# Designing a minibinder for a Bacteroidota GRAM domain-containing protein

Target, a GRAM domain-containing protein from Bacteroidota: MIFDSTYIDKKTEKELNALLGKSFGLRDRLRMGGVGSHRMVIDKASIGFTSILSKATGIVYGSMELRPTGILLHFNVKNTNYSWAVPFYRLTVYQSDYFSIHANGEFISFRKDKNFIRNKAFLNKMVERRNTLVQSASMYTSA

Starting minibinder: EESVMLYLDAEALTDPEVRAKAVAKYRYAFRRLGVEITDEEAERIMEAMPGYSPFTKREAEELLELLQ

In silico complex, binder last:
Amino acid sequence: MIFDSTYIDKKTEKELNALLGKSFGLRDRLRMGGVGSHRMVIDKASIGFTSILSKATGIVYGSMELRPTGILLHFNVKNTNYSWAVPFYRLTVYQSDYFSIHANGEFISFRKDKNFIRNKAFLNKMVERRNTLVQSASMYTSA
Amino acid sequence: EESVMLYLDAEALTDPEVRAKAVAKYRYAFRRLGVEITDEEAERIMEAMPGYSPFTKREAEELLELLQ
């Protein structure tokens, strides 16, 4: 689910809550040290992002927001905020010379630069939650 | 409900000029929600939640209560 997130109406919020869980409460966010990543430079993206990214005249940054059962990947192009909602059960992470988020045949790749390196703690949180939920889901849904 | 989106660049941790601009951005964003914060409050928010952080007006008000 890729959408304009500059202003999120109630309908979209309900869809996000159903897909990813509700936003963490402020007290939980403080206890967790925040639920968002430091911003990273987008290097490449799949065709579903081409119409949006082609509007950019320079570097595009992306940030991740953690939700109970997935992530939101936020990026800004020409004063419009866009978001990509990815539930953990569809999330694949690739790490090589770059870092990529993949879901449903789409991807966004980030440079492994100074900004990315600061996200080690966030990525550990994300992977830990995903692994716990996948393991729990397998335990309840496998025959 | 109106919200603002805030984040701290890594350079703000080591470059005083970048940090001063980040403080100003946090204060400006909160002011758009109708919530005045000090430089010190902005610094505490930046340190507590340095990554991407959305805030509604209600959350901004609650945050100030929690920082007291």
């Amino acid at each position: 689910m890729i959408f304009d997130s500059t202003y999120i109406d109630k309908k979209t919020e309900k869809e996000l809550n159903a897909l990813l869980g509700k936003s963490f409460g402020l007290r939980d966010r403080l206890r967790m040290g925040g639920v968002g990543s430091h911003r990273m430079v987008i290097d490449k993206a799949s065709i579903g992002f081409t119409s949006i990214l082609s509007k950019a005249t320079g570097i595009v940054y992306g940030s991740m927001e953690l939700r109970p059962t997935g992530i939101l990947l936020h990026f800004n192009v020409k004063n419009t905020n866009y978001s990509w909602a990815v539930p953990f059960y569809r999330l694949t992470v690739y790490q090589s010379d770059y870092f990529s988020i993949h879901a449903n045949g789409e991807f966004i790749s980030f440079r492994k630069d100074k900004n990315f390196i600061r996200n080690k703690a966030f990525l550990n949180k994300m992977v830990e939650r995903r692994n716990t939920l996948v393991q729990s889901a397998s335990m309840y849904t496998s025959a | 409900e109106e919200s603002v989106m805030l984040y701290l660049d890594a350079e703000a941790l080591t470059d005083p000029e970048v940090r001063a601009k980040a403080v100003a951005k946090y204060r400006y964003a909160f002011r758009r929600l109708g919530v005045e914060i000090t430089d010190e409050e902005a610094e505490r928010i930046m340190e507590a939640m340095p990554g991407y952080s959305p805030f509604t007006k209600r959350e901004a008000e609650e945050l100030l209560e929690l920082l007291q």

All structures here were computed, and every binding outcome is a prediction drawn from them rather than a measurement.

## The binder's early loop and the target's Leu26–Leu30 helix

The first mutant, Ala10Gly, was predicted to be deleterious. In the binder's early loop, Ala10 had rested against target Arg118, whereas glycine made a backbone hydrogen bond to it. That bond apparently did not repay the lost methyl group or the added flexibility.

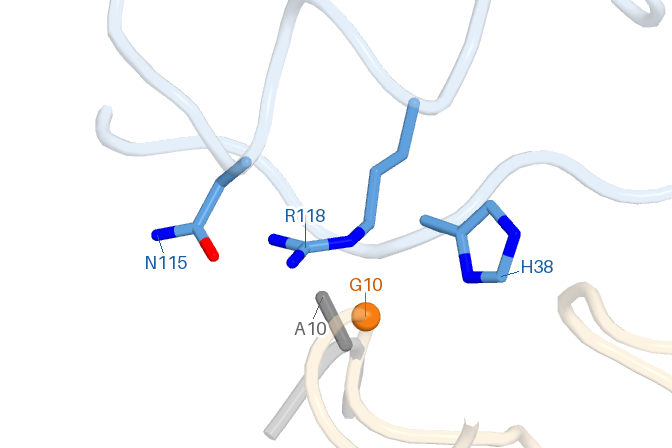
Ala10Gly near target His38, Asn115 and Arg118, with the old side chain gray, the new one orange and target residues blue. These views use one predicted model apiece and draw its polar contacts as dashes; the description keeps to bonds found in a majority of the models.

Ala48Leu with Glu59Leu, also made from the starting design, gave a poorer predicted binder. Leu48, in the binder's second helix, reached target Leu30. In the third helix, Leu59 traded a salt bridge with target Arg29 for nonpolar contact with Arg29 and Leu26, and its neighbors lost some of their hold on the target's leucines. The new contacts may not have covered those losses.

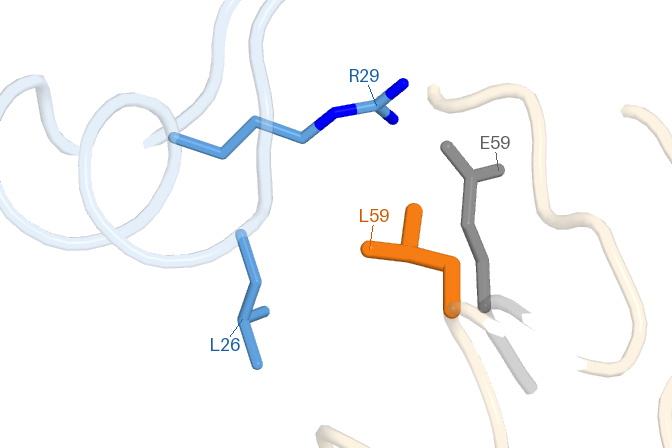
Glu59Leu beside target Leu26 and Arg29.

Met49Asp was predicted to be strongly deleterious. The binder's loop methionine had lain across target Arg29, Leu30 and Gly34, and with aspartate no reliable binding arrangement emerged. A short, charged side chain probably cannot cover this largely nonpolar patch, and the starting design stayed ahead.

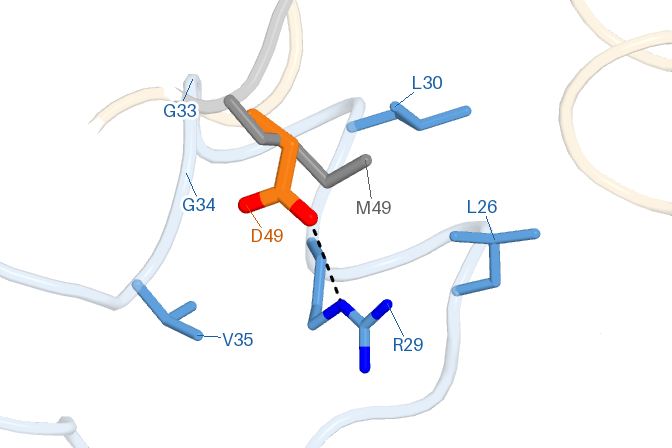
Met49Asp with target Leu26, Arg29, Leu30 and Gly34.

## The target's sheet and the loop around His38

Tyr52Phe with Leu66Ile was predicted to be beneficial and became the best design so far. Binder Phe52 kept tyrosine's backbone hydrogen bond to target Ser37 and its contacts with Gly36, Ser63 and His74, and added Glu65. In the third helix, Ile66 held target Arg27 and Leu30 but released Leu26. Binder Tyr7 also settled against target Ser63 and His74. Removing the hydroxyl may have let the rings fit the sheet better, though neither change was tested alone.

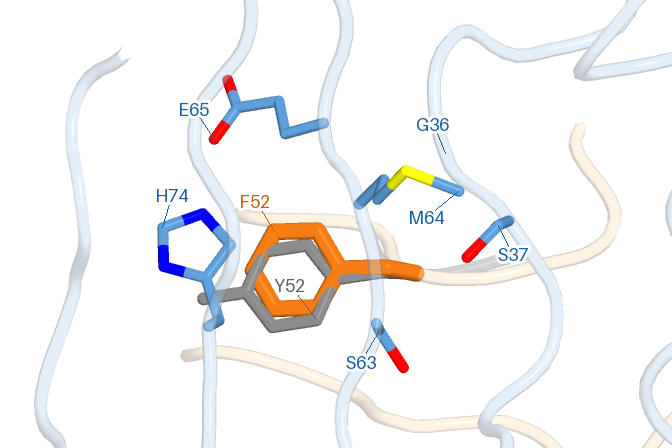
Tyr52Phe among target Gly36, Ser37, Ser63, Glu65 and His74.

Adding Ala10Gly, Met49Leu and Pro54Arg produced a better predicted binder, and all three were carried forward. Binder Gly10 made a backbone hydrogen bond to target Asn115, and Leu49 covered a smaller patch than methionine, just target Arg29 and Leu30. Arg54, on the binder's second strand, kept the backbone bond to target Arg29 while adding a salt bridge to Glu65 and a hydrogen bond to His74. These plausibly outweighed its closeness to the target's positive Arg67. Since Ala10Gly had been unfavorable alone, it may simply have ridden along.

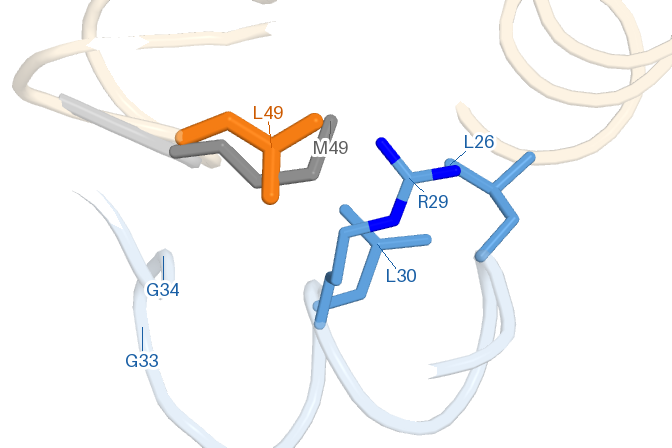
Met49Leu beside target Leu26, Arg29, Leu30 and Gly34.

Pro50His was predicted to be deleterious. The binder's loop proline had leaned on target Gly33, and histidine hydrogen-bonded to that residue's backbone instead. Binder Leu8 lost contact with target His38, and binder Arg54 lost its bond to target His74. Proline's rigidity may have been worth more than the new polar contacts.

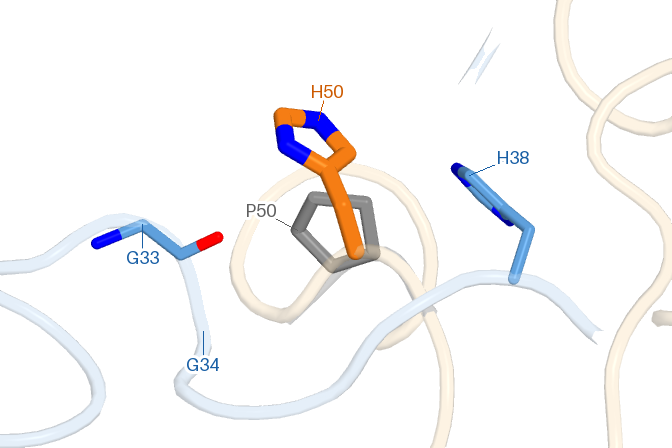
Pro50His near target Gly33, Gly34 and His38.

The mutant combining Leu8Tyr, Gly51Asn and Ile66Leu was a much poorer predicted binder. Binder Leu8 had touched target His38 and paired backbones with Arg39, but tyrosine only grazed His38. Asn51 pressed against target Gly36, Ser37 and His38, where glycine had left room, while Leu66 still reached target Leu30. Binder Tyr7 lost its hold on the sheet, suggesting that the larger loop residues displaced it.

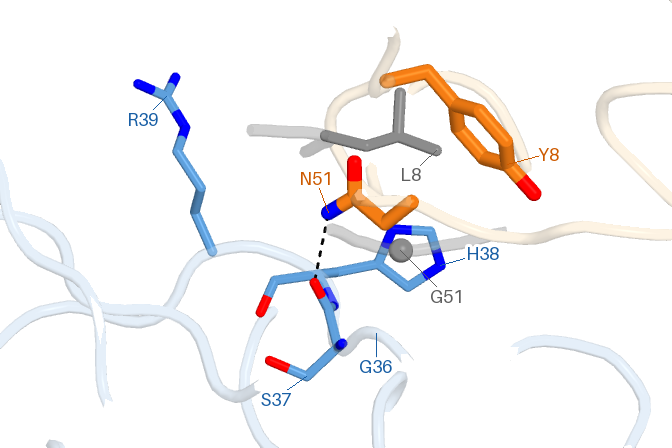
Gly51Asn and Leu8Tyr along target Gly36, Ser37, His38 and Arg39.

Leu13Ser, Leu49Tyr and Arg54Tyr together were predicted to be strongly deleterious. Binder position 13 was peripheral with either side chain. Tyr49 kept leucine's contacts and hydrogen-bonded to the backbone of target Leu26. Tyr54 lay against target Glu65 but could not form arginine's salt bridge, and the bond to His74 disappeared. Binder Met5, Tyr7 and Leu8 also lost contacts, so the cost probably extended beyond the missing charge.

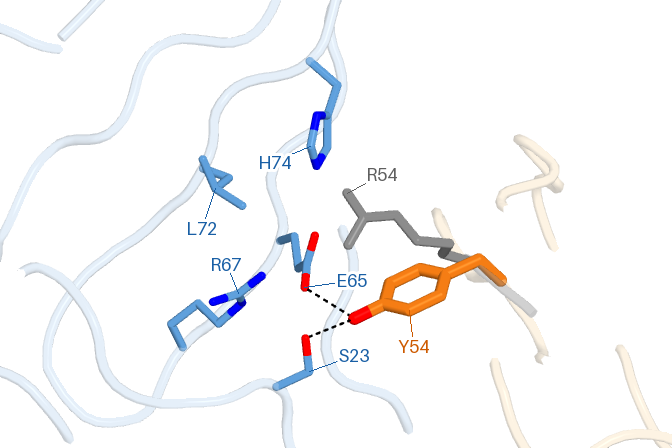
Arg54Tyr near target Glu65, Arg67 and His74.

## The binder's helices and first strand

Ala48His was predicted to be neutral and was not kept. At the end of the binder's second helix, both residues only brushed target Leu30, Gly33 and Gly34, which suggests a tolerant edge position. Binder Leu8 and Arg54 lost the same contacts as in Pro50His, so those losses alone probably did not explain that earlier result.

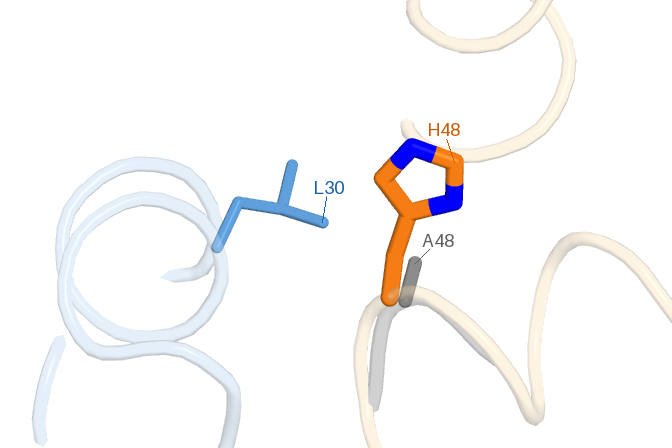
Ala48His beside target Leu30.

Met5Phe with Leu63Met and Ile66Met made a poorer predicted binder. Phe5, on the binder's first strand, added target His74 to its contact with Asn81. In the third helix, Met63 still met target Leu26 and Leu30, and Met66 spread from Leu30 to Leu26 and Arg27. The broader contacts did not explain the outcome, although flexible methionines may cost more to fix in place than branched side chains.

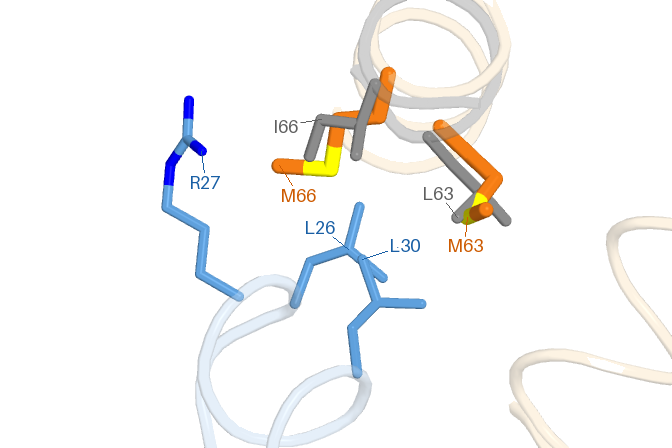
Ile66Met and Leu63Met facing target Leu26, Arg27 and Leu30.

## The binder's loops across the target's sheet

Tyr7Leu with Thr14Trp was predicted to be deleterious. Binder Tyr7 had lain on target Ser63 and His74 and hydrogen-bonded to Asn81. Leucine, with neither ring nor hydroxyl, kept Ser63 but shifted toward His38 and Arg39. Binder Trp14 gave up threonine's hydrogen bond to target Arg118 and found no lasting partner. Either loss could have mattered.

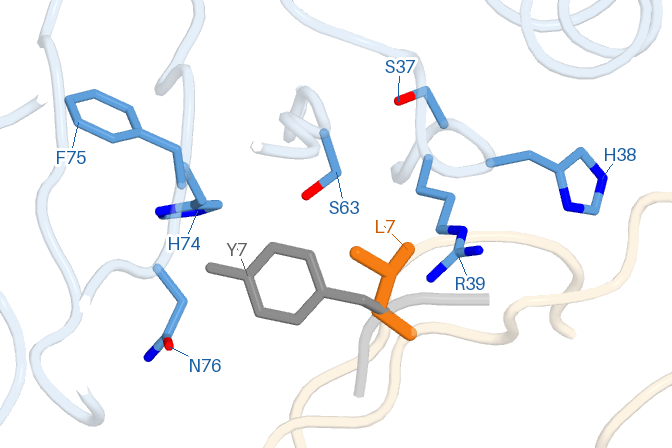
Tyr7Leu near target His38, Arg39, Ser63 and His74.

Gly51Tyr paired with Phe52Lys was also a poorer predicted binder. Binder Tyr51 leaned on target Ser37 and His38. Lys52 hydrogen-bonded to target Ser63 but lost phenylalanine's contact with Glu65 and its backbone bond to Ser37. Binder Tyr7 left target Ser63 and His74 too, as though it depended on the shape of this neighboring loop.

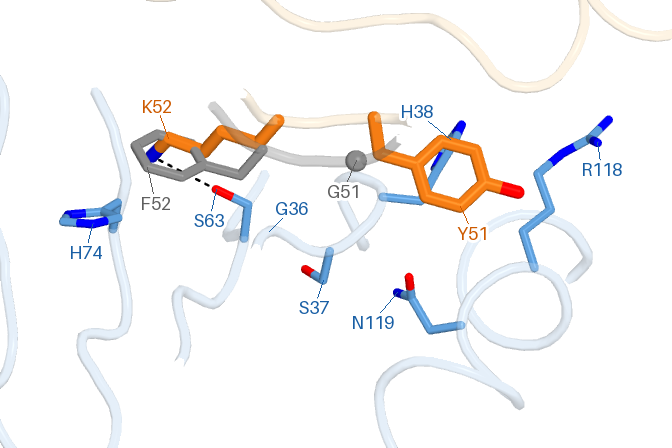
Phe52Lys and Gly51Tyr with target Gly36, Ser37, His38, Ser63 and His74.

The combination of Leu49Tyr, Gly51Asn and Arg54Trp was predicted to be strongly deleterious. Binder Tyr49 and Asn51 hydrogen-bonded to the backbone of target Leu26 and Gly36, respectively. Trp54 covered target Arg29, Val35 and Glu65 but gave up the salt bridge and the bond to His74, and binder Tyr7 lost target His74 and Asn81. As with Tyr54, an aromatic ring seemed a poor substitute for a positive charge, though the accompanying changes could share the blame.

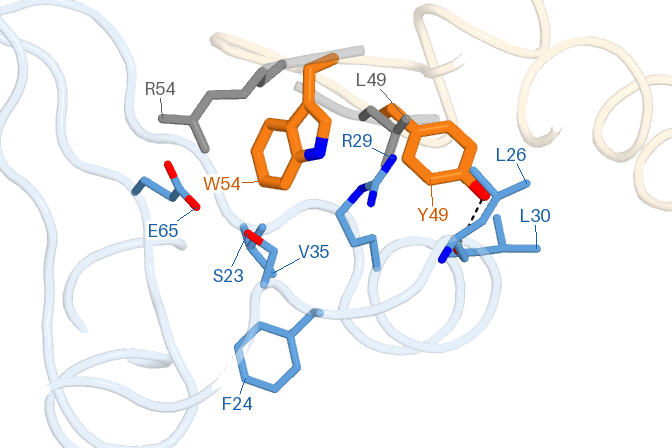
Arg54Trp and Leu49Tyr around target Leu26, Arg29, Leu30, Val35 and Glu65.

Asp9Leu, Ala48Asn and Gly51Thr yielded a much poorer predicted binder. Leu9 reduced the early loop's salt bridge with target Arg39 to a nonpolar contact, and binder Asn48 stayed at the margin. Thr51 filled in against target Gly36, Ser37 and His38, bonding to the Gly36 backbone. Binder Tyr7 again slipped off target His74, as it had whenever Gly51 was replaced, hinting that a side chain there disturbs the fit.

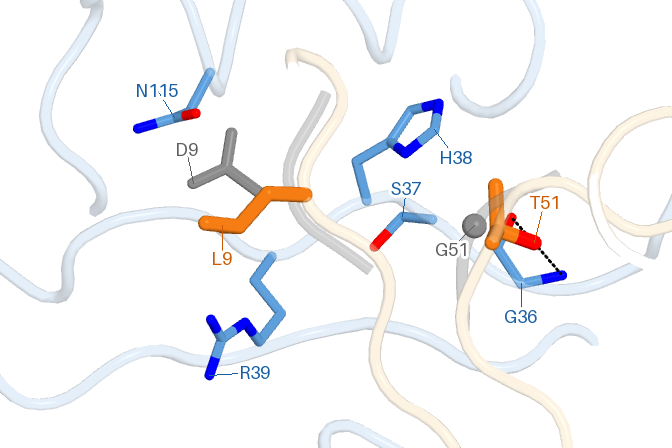
Gly51Thr and Asp9Leu near target Gly36, Ser37, His38 and Arg39.

Met5Phe, Tyr7Arg and Leu49Glu were jointly predicted to be strongly deleterious. Binder Phe5 lost target Asn81 this time, and Arg7 only skimmed the sheet that tyrosine had covered. Glu49 formed a salt bridge with target Arg29, but it also placed a charge against Leu30, which probably suits that residue poorly.

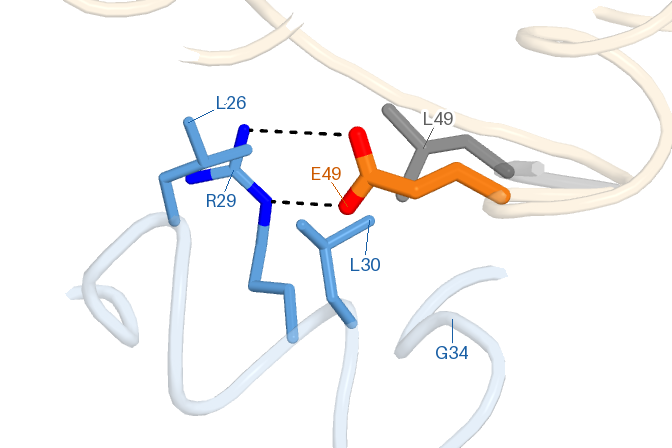
Leu49Glu beside target Leu26, Arg29, Leu30 and Gly34.

## The binder's second helix and the loop that follows it

Glu43Ile was predicted to be beneficial and became the best design so far. Neither side chain at this position in the binder's second helix made lasting contact with the target. Elsewhere, binder Tyr7 gained a hydrogen bond to the backbone of target Phe75 and a contact with Asn76, and binder Glu11 formed a salt bridge with target Arg118. The effect was presumably indirect, perhaps through the binder's fold or charge, but the contacts did not reveal how.

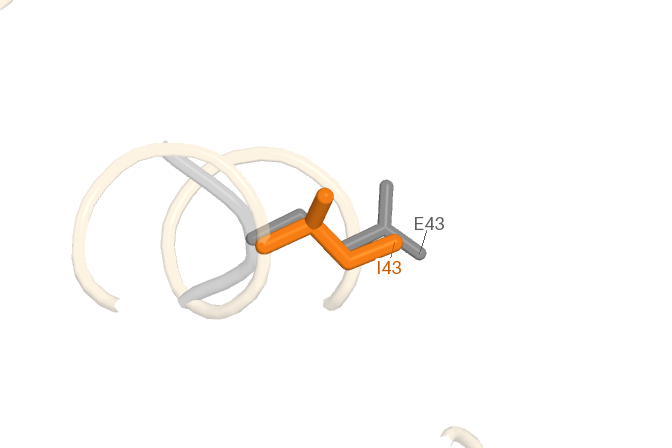
Glu43Ile, with no target residue close enough to be drawn.

Leu49Met, made on this new background, was a poorer predicted binder. Methionine added target Leu26 and Gly34 to the Arg29 and Leu30 that leucine touched, yet binder Tyr7 lost target Phe75 and Asn76. This single change favored leucine, possibly because its compact shape let the rest of the binder sit better.

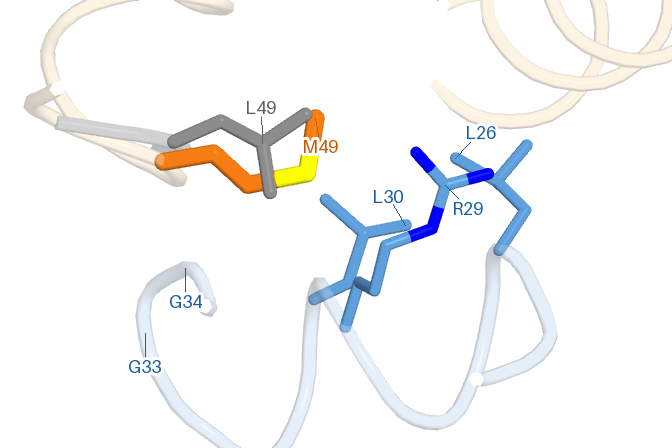
Leu49Met among target Leu26, Arg29, Leu30, Gly33 and Gly34.

Leu49Met combined with Leu63Ser was predicted to be strongly deleterious. Methionine made the same contacts as before, while Ser63, in the binder's third helix, kept target Leu26 but no longer reached Leu30. The drop exceeded that of Leu49Met alone, pointing to a need for a sizable nonpolar side chain at binder position 63.

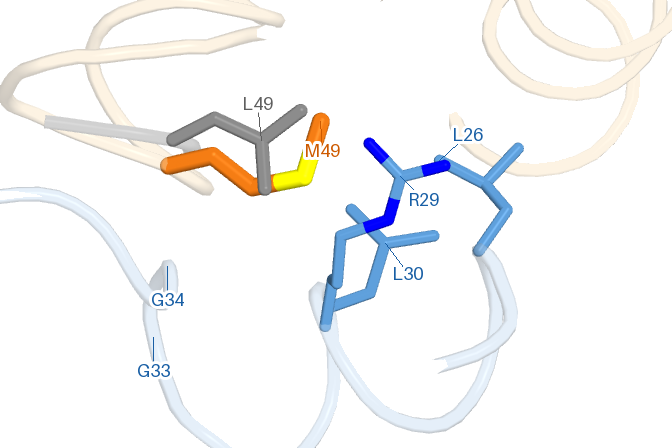
Leu49Met with target Leu26, Arg29, Leu30 and Gly34.

Met5Gln with Phe52His gave a much poorer predicted binder. Binder Gln5 lost methionine's contacts with target Ser5 and Asn81. His52 kept the backbone bond to target Ser37 and hydrogen-bonded to Ser63, but lost Glu65. Binder Tyr7 also lost target Ser63, His74 and its bond to Phe75. The more polar pair apparently could not hold this cluster against the sheet.

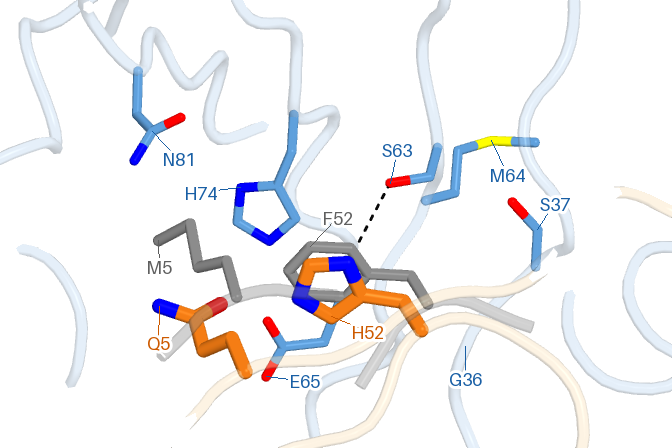
Phe52His and Met5Gln near target Ser37, Ser63, Glu65, His74 and Asn81.

## The interface as a whole

The best design overall carried Ala10Gly, Glu43Ile, Met49Leu, Tyr52Phe, Pro54Arg and Leu66Ile. It was a far better predicted binder than the starting design, with a confidently modeled interface.

Its sequence: EESVMLYLDGEALTDPEVRAKAVAKYRYAFRRLGVEITDEEAIRIMEALPGFSRFTKREAEELLEILQ

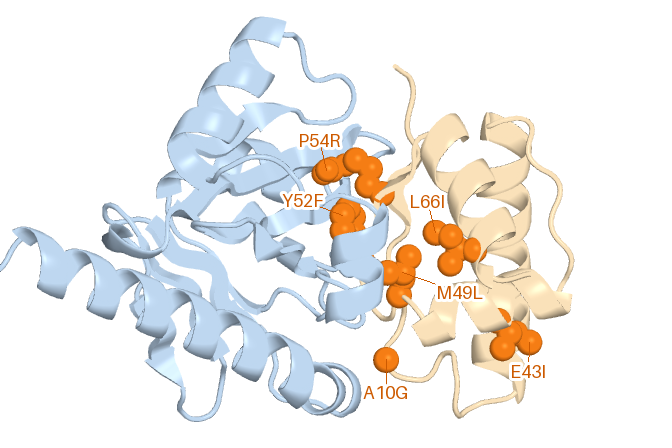
The final complex, with the target pale blue, the binder pale orange and side chains that differ from the start as orange spheres.

The predictions favored branched nonpolar side chains against the target's Leu26–Leu30 helix, supplied by binder Leu49, Leu63 and Ile66. The evidence was most direct at position 49, followed by 63. On the target's sheet around Ser63 and His74, they favored the rings of binder Tyr7 and Phe52, with Met5 alongside. Opposite charges bordered these patches, pairing binder Asp9, Glu11, Arg54 and Glu59 with target Arg39, Arg118, Glu65 and Arg29, respectively. Preferences at the sheet and among these charges rested on combined changes and were less certain.

The predictions argued against a charge at binder position 49, a small polar residue at 63, replacing Pro50 or Gly51, and trading salt bridges for bulk. Extra local contacts often came with a poorer outcome when Tyr7 lost its place across the interface, so the modeled target favored side chains that let the binder sit on both its helix and its sheet at once.